# An antibody Fv on the surface of a response regulator

The surface in front of us is a strand, a loop and the helix that follows, with other helices at its edges. It belongs to a response regulator from an unclassified Bradyrhizobium, and our binder is an antibody Fv that lies across it. All structures and binding outcomes here are computational predictions, not experimental measurements.

The target sequence: MNEAIAVLVVDDDTSIQSIVEETLSDGGFSPTVASTGEEAAILLNANSYRAIVIDVAFGRDRVRGWSVARRARAFNPALPVIYITGGNADEWAVEGVPNSILLTKPFVPTQLVTVVSQLLNAGPGPIAPETAR

The starting design: VH: DVQLQESGPSLVKPSQTLSLTCSVTGDSISRQAWSWIRKFPGNRLEYMGYVLSARITYYNPSLKSRISITRDTSKNQYYLDLNSVTTEDTATYYCANNVINYWGQGTLVTVSA VL: DIVLTQSPATLSVTPGNSVSLSCRASQSVENFLHWYQQKSHESPRLLIKYASTLESGIPSRFRGRGRGTRFRLSINSVETEDFGMYFCQQFLELPLTFGGGTKLEIK

Predicted structure:
Amino acid sequence: MNEAIAVLVVDDDTSIQSIVEETLSDGGFSPTVASTGEEAAILLNANSYRAIVIDVAFGRDRVRGWSVARRARAFNPALPVIYITGGNADEWAVEGVPNSILLTKPFVPTQLVTVVSQLLNAGPGPIAPETAR
Amino acid sequence: DVQLQESGPSLVKPSQTLSLTCSVTGDSISRQAWSWIRKFPGNRLEYMGYVLSARITYYNPSLKSRISITRDTSKNQYYLDLNSVTTEDTATYYCANNVINYWGQGTLVTVSA
Amino acid sequence: DIVLTQSPATLSVTPGNSVSLSCRASQSVENFLHWYQQKSHESPRLLIKYASTLESGIPSRFRGRGRGTRFRLSINSVETEDFGMYFCQQFLELPLTFGGGTKLEIK
């Protein structure tokens, strides 16, 4: 039985959706795309995901991207969360859920596969502090 | 206004570890991935890898067991360690941000006995 | 790895004339391609992002076009500060890869 790891992708840009979906599928994941925060909420209520990827600038209201991540973490406090942003990272520093990852645009599509894989292999909870040099 | 500056030795002996530091100003290194690239004599550019957070890294398979990229967010610095160097590792080393729209000034490292 | 092949290797031009540089990818990179300029003793500078979008602060005489496997960088009315190396770079997949470069030199 082949059980691919489910990943929720929240982004309303069809070109980004296509690349991310194809890249994650090629990396051995099972991506599901939600184009709105409402669709994401329905999917989160009905399914278990091992990671979530959120473009914070989707739609006309960025608040929905941040609230989708918080809702996903209410279901699973250790859920890996990866945000994608085209703007500066200042909002992420304030709005991002703890231990989340930020990828700034432009980003490498296959980088996303690598990041998701590493987060899942690190296990639940905070990533260990880096050793000072 | 993001600025990156490489520092470290300009001469390293074969079989030793090449260690470089990138100092970042104008942004917190916790806010994106940070890369190392090198340019060989003859103008060939090679992407070496990145560090994104505590233990989230990528290394070019061509360098796999020899390379380590780490960071220290309290110093706003990230580091390259390249083990077991040979004369073929002689290059100008650059730090850069994730998809490489800011570059450091570069530092030439010569590997020679 | 995705191989990027740039041509010509060297391009000699008199200032005021226009030039076009080629970058070919071994497989489609869609529009995930950047162009860089590197002058002697300087670090590379981003010129064009996503194959065709001019980076802020770059003169409008630079133009990128292409998608998939074939890309071109055009410089309309070359100026003396434009001489140097030009590299394409794909960012569709890791490892990131660069073309071998085109040297733009004065004729």

Numbering runs sequentially along each chain. Binder residues are marked VH or VL, and unmarked residues are the target's. Each step changes the running best, initially the starting design, and is compared with it.

## 1. VH Asn98→Phe

We begin in CDR-H3, where VH Asn98 hydrogen-bonds to Gln111 on the helix. With phenylalanine here, the Fv is far less likely to bind, by the model. No reliable pose emerges, so we can only infer that a bulky ring without hydrogen-bonding groups fits this polar spot poorly. We keep the asparagine.

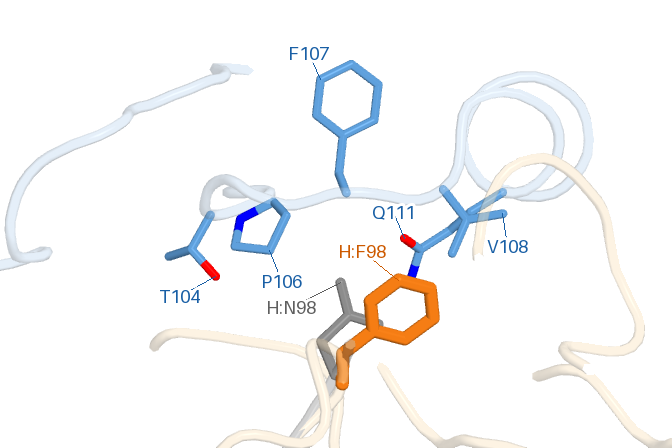
VH Asn98→Phe is laid onto the earlier pose near Thr104 and Gln111, with the old side chain gray, the new one orange and target residues blue. These views use one predicted model apiece and draw its polar contacts as dashes; the text goes by what most predictions agree on, which may be fewer bonds.

## 2. VH Leu52→Pro + VH Ser53→Ala

In CDR-H2, VH Leu52 rests against Ile101 on the strand, while VH Ser53 grazes Ile101 and Glu130. The pair of changes is predicted to destabilize the complex severely, and the model cannot place the Fv with confidence. Proline may distort the loop and give up leucine's packing, but we cannot separate it from the alanine. Neither stays.

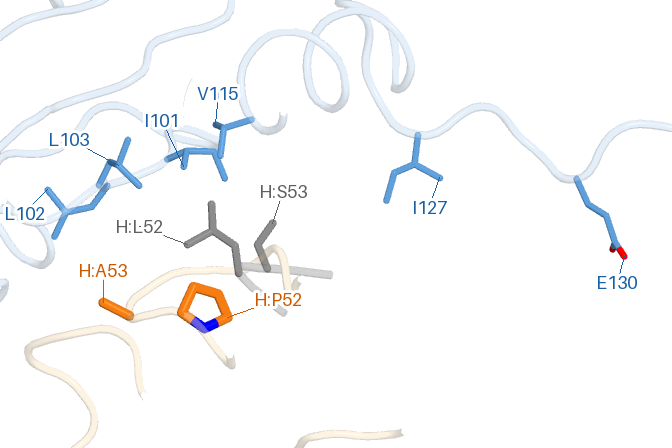
VH Leu52→Pro + VH Ser53→Ala, shown with Ile101, Leu103 and Glu130.

## 3. VH Ser53→Tyr + VH Asn98→Ser

Here we enlarge the serine that brushes Ile101 and Glu130, and shorten the asparagine that bonds to Gln111. This variant is expected to be a much weaker binder, again without a trustworthy pose. Tyrosine might crowd the strand, serine might fall short of its partner, or both. The starting design remains the running best.

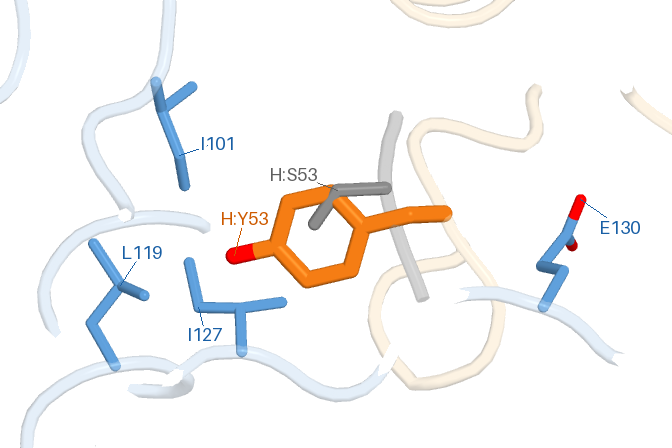
VH Ser53→Tyr, shown with Ile101, Leu119 and Glu130.

## 4. VH Arg31→Tyr

Now to CDR-H1, where VH Arg31 forms a salt bridge with Asp90. Tyrosine in its place is expected to make a stronger binder. The ring lies against Ala89, Asp90 and Trp92, and burying this partly nonpolar patch is probably worth more than a salt bridge that must compete with water. This becomes the running best.

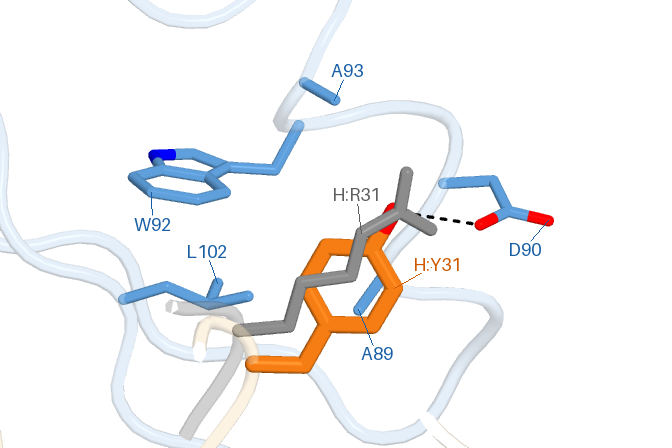
VH Arg31→Tyr, shown with Ala89, Asp90 and Trp92.

## 5. VH Gln32→Gly + VH Ala33→Thr

Next door in CDR-H1, VH Gln32 only skims Thr104, and VH Ala33 only skims Gln111. Together, the changes are predicted to stabilize the complex, and we carry both forward.

VH Gly32 makes a backbone-to-backbone hydrogen bond with Leu102, and VH Thr33 bonds to Gln111, which VH Asn98 releases. VH Tyr31 leaves Asp90 and gains Leu102 and Thr104. VH Leu52 reaches Leu103, while VL Leu96 loses Val108. Shedding a side chain plausibly lets the loop settle against the strand, though the credit belongs to the pair.

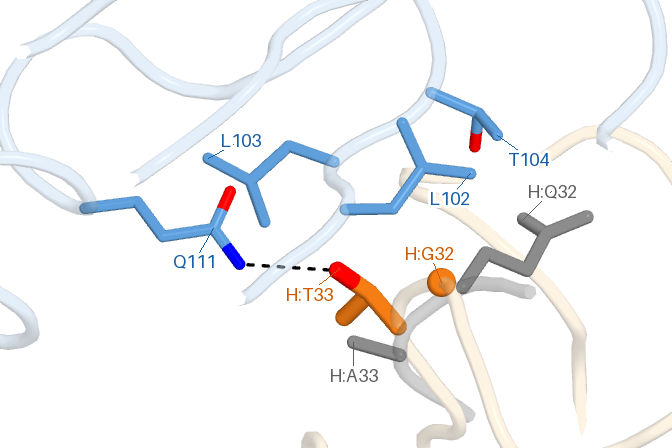
VH Gln32→Gly + VH Ala33→Thr, shown with Leu102, Thr104 and Gln111.

## 6. VH Ser30→Thr + VL Glu30→Tyr

VH Ser30 has no lasting target contact. VL Glu30, in CDR-L1, brushes Ile19, and in the starting design it sits near the like charge of Glu22. By the model, the variant is about as likely to bind as before.

VL Tyr30 packs against Ile19 and hydrogen-bonds to Glu22, VH Thr30 grazes Trp92, and the VH Ala54 backbone bonds to Glu130. These contacts look favorable and do not explain the flat result. We keep neither change.

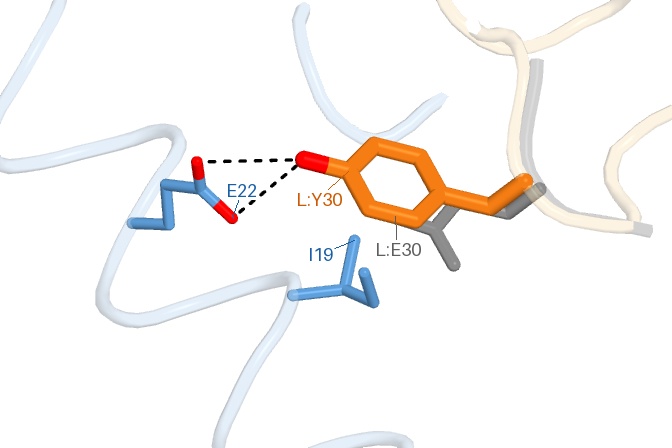
VL Glu30→Tyr, shown with Ile19 and Glu22.

## 7. VL Asn31→Phe

VL Asn31, also in CDR-L1, has no steady partner on the target. Phenylalanine is predicted to leave the stability of the complex essentially unchanged. Although VL Glu30 now leans on Ile19, the ring itself finds no partner, so it probably has little to contribute. The running best stands.

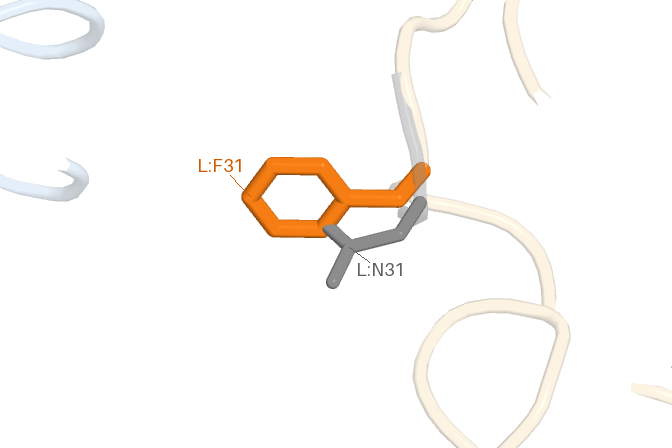
VL Asn31→Phe, with no target residue close enough to be drawn.

## 8. VH Leu52→Gln

We return to VH Leu52, which now sits against both Ile101 and Leu103. With glutamine, we expect a far weaker binder.

The amide hydrogen-bonds to the Leu102 backbone, and the VL Leu92 backbone and VL Leu96 gain contacts with Thr110 and Val108, respectively. But the packing against Ile101 and Leu103 is gone, and VH Ile56 loses Val115. A polar group seems a poor trade on this hydrophobic patch, so leucine stays.

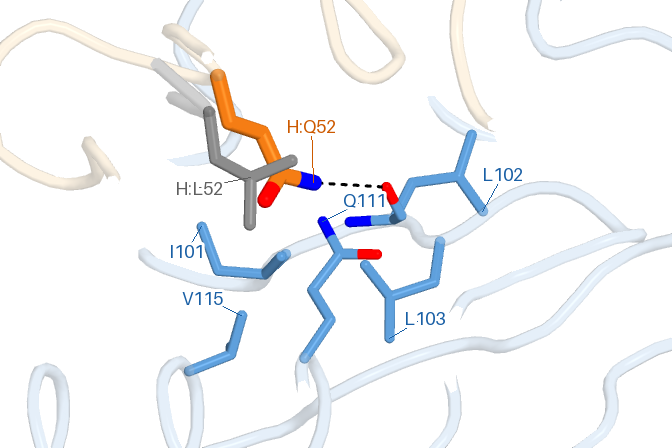
VH Leu52→Gln, shown with Ile101, Leu102 and Leu103.

## 9. VL Glu93→Ser

In CDR-L3, VL Glu93 lies against Thr110 near the start of the helix. The serine variant is expected to be neither stronger nor weaker as a binder. Serine only brushes Val108 and Thr110, while VL Leu96 regains Val108 and VH Ile56 loses Val115. The glutamate's length and charge apparently matter little, and we leave it in place.

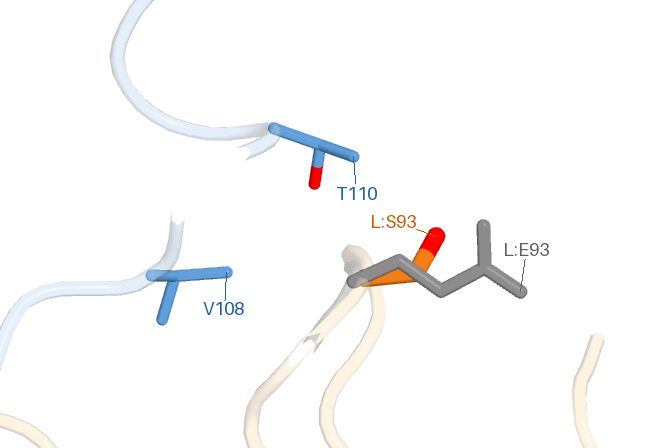
VL Glu93→Ser, shown with Val108 and Thr110.

## 10. VL Glu30→Tyr + VL Asn31→Phe

These CDR-L1 changes replace a residue that grazes Ile19 and one with no stable contact. The predicted stability of the complex hardly moves. Both rings reach Ile19, and the tyrosine again bonds to Glu22. Perhaps this edge is too exposed for extra packing to pay. Neither is carried forward.

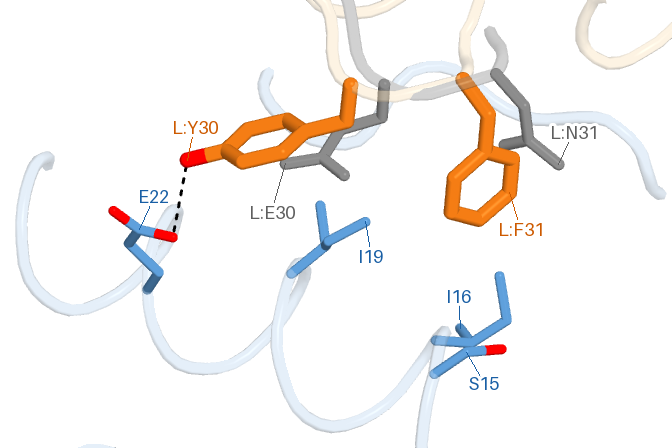
VL Glu30→Tyr + VL Asn31→Phe, shown with Ile19 and Glu22.

## 11. VH Leu52→Phe

This time the leucine against Ile101 and Leu103 gives way to a larger hydrophobic residue. Binding becomes much less likely, by the model, and no dependable pose is found. Taken with glutamine, and more tentatively proline, this suggests that the site needs both nonpolar character and leucine's size and shape. We keep leucine.

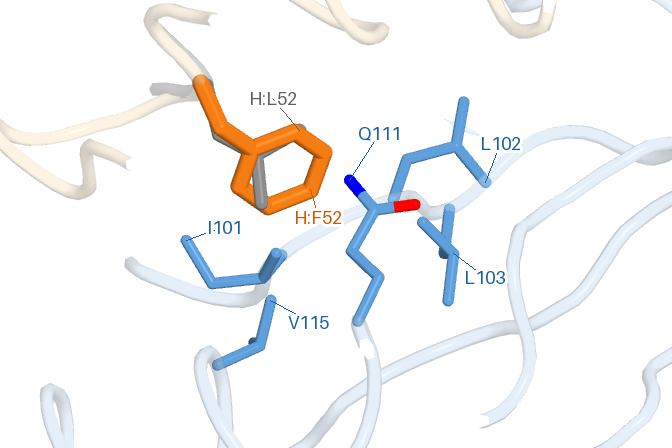
VH Leu52→Phe, shown with Ile101, Leu103 and Val115.

## 12. VH Thr33→Met + VL Phe91→Trp

VH Thr33 bonds to Gln111, and VL Phe91, in CDR-L3, lightly touches the stretch from Pro106 to Pro109. A large destabilization of the complex is predicted, with no convincing pose to inspect. Methionine gives up the hydroxyl and both residues grow, so lost bonding or crowding could be responsible. We cannot tell which change matters, and both are dropped.

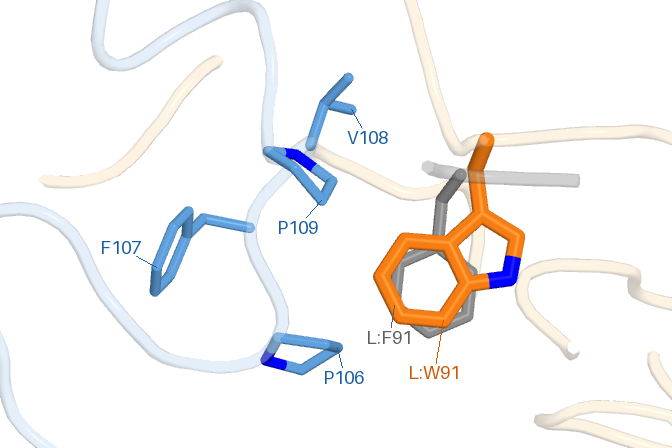
VL Phe91→Trp, shown with Pro106, Phe107, Val108 and Pro109.

## 13. VH Tyr31→Gln

VH Tyr31 spans Ala89, Trp92, Leu102 and Thr104. Glutamine here is expected to give a weaker binder. It keeps Ala89 and Trp92 but loses the strand residues, and VH Ile56 slips off Val115. Since tyrosine is favored over both arginine and glutamine, its broad, flat ring is the likely advantage. Tyrosine stays.

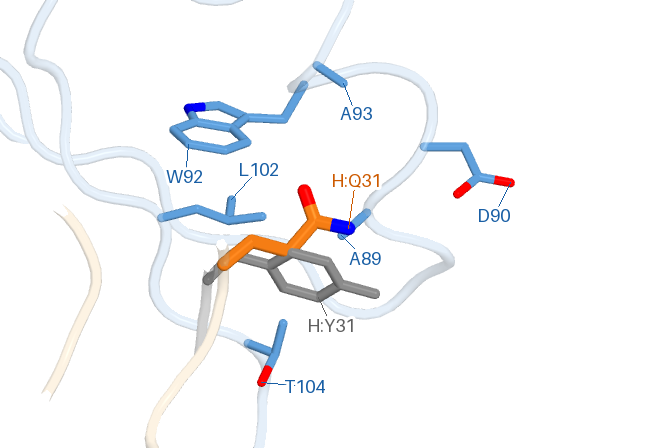
VH Tyr31→Gln, shown with Ala89, Trp92, Leu102 and Thr104.

## 14. VL Glu30→Tyr

Now the glutamate that skims Ile19 is replaced on its own. The Fv is no more or less likely to bind, by the model. Tyrosine once more meets Ile19 and bonds to Glu22, suggesting that these contacts add little, alone or in company. The running best is unchanged.

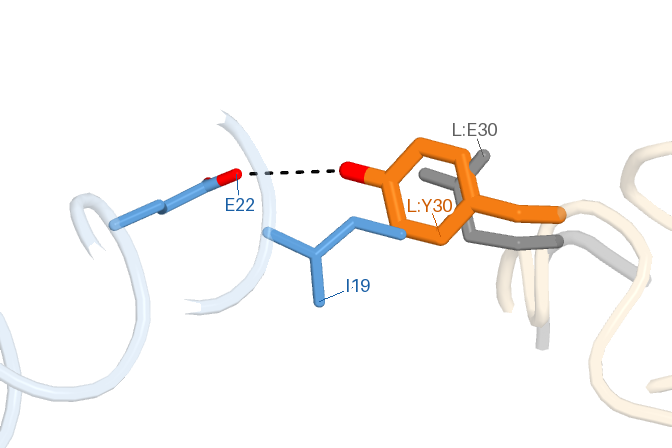
VL Glu30→Tyr, shown with Ile19 and Glu22.

## 15. VH Ser30→Thr

VH Ser30, which has no persistent contact, gains a methyl group. We expect a binder of about the same strength. Threonine just reaches Trp92, and VH Leu52 picks up Val115, probably too little to matter. We keep serine.

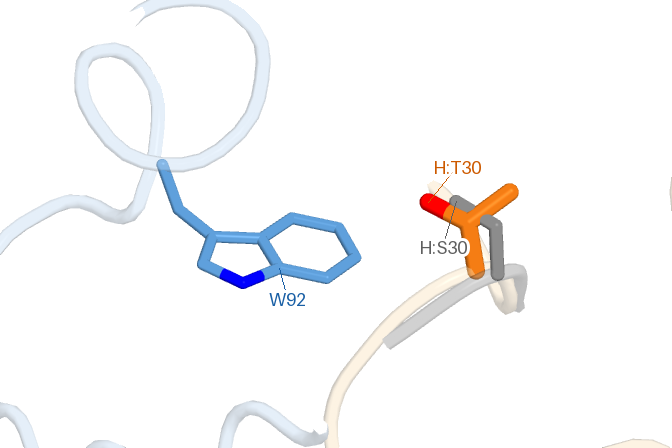
VH Ser30→Thr, shown with Trp92.

## What this target wants

The overall best is the design from step 5, carrying VH Arg31→Tyr + VH Gln32→Gly + VH Ala33→Thr. It is expected to be a much stronger binder than the start, although its modelled interface is only moderately confident.

Its sequence: VH: DVQLQESGPSLVKPSQTLSLTCSVTGDSISYGTWSWIRKFPGNRLEYMGYVLSARITYYNPSLKSRISITRDTSKNQYYLDLNSVTTEDTATYYCANNVINYWGQGTLVTVSA VL: DIVLTQSPATLSVTPGNSVSLSCRASQSVENFLHWYQQKSHESPRLLIKYASTLESGIPSRFRGRGRGTRFRLSINSVETEDFGMYFCQQFLELPLTFGGGTKLEIK

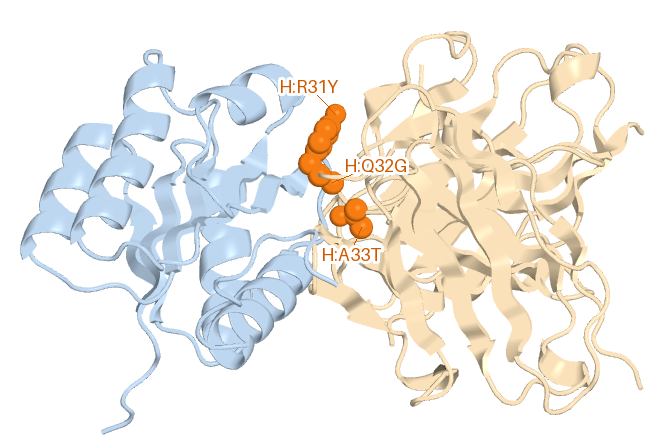
The whole final complex, with the target pale blue, the binder pale orange and side chains that differ from the start as orange spheres.

Along the strand, the predictions favor an aromatic ring at VH 31, covering Ala89, Trp92, Leu102 and Thr104, and leucine at VH 52 against Ile101 and Leu103. They favor glycine at VH 32 paired with threonine at VH 33, bonding to the Leu102 backbone and Gln111. They also favor keeping VH Asn98, which now bonds to Thr104 and the Lys105 backbone.

Other, mostly hydrophobic, contacts complete the modelled interface but are untested. VH Tyr50, VH Ile56 and VH Thr57 meet the helix, VH Val99 and VL Tyr50 cover the loop around Pro106, VL Phe32 and VL Leu92 meet Ile19 and Pro109, and VL Leu94 lies against Val108 and Gln111.

The changes tried at VH 30 and at VL 30, 31 and 93 make little predicted difference. What the predictions warn against is glutamine or phenylalanine at VH 52, phenylalanine at VH 98, giving up the ring at VH 31, and enlarging VH 33 and VL 91 together.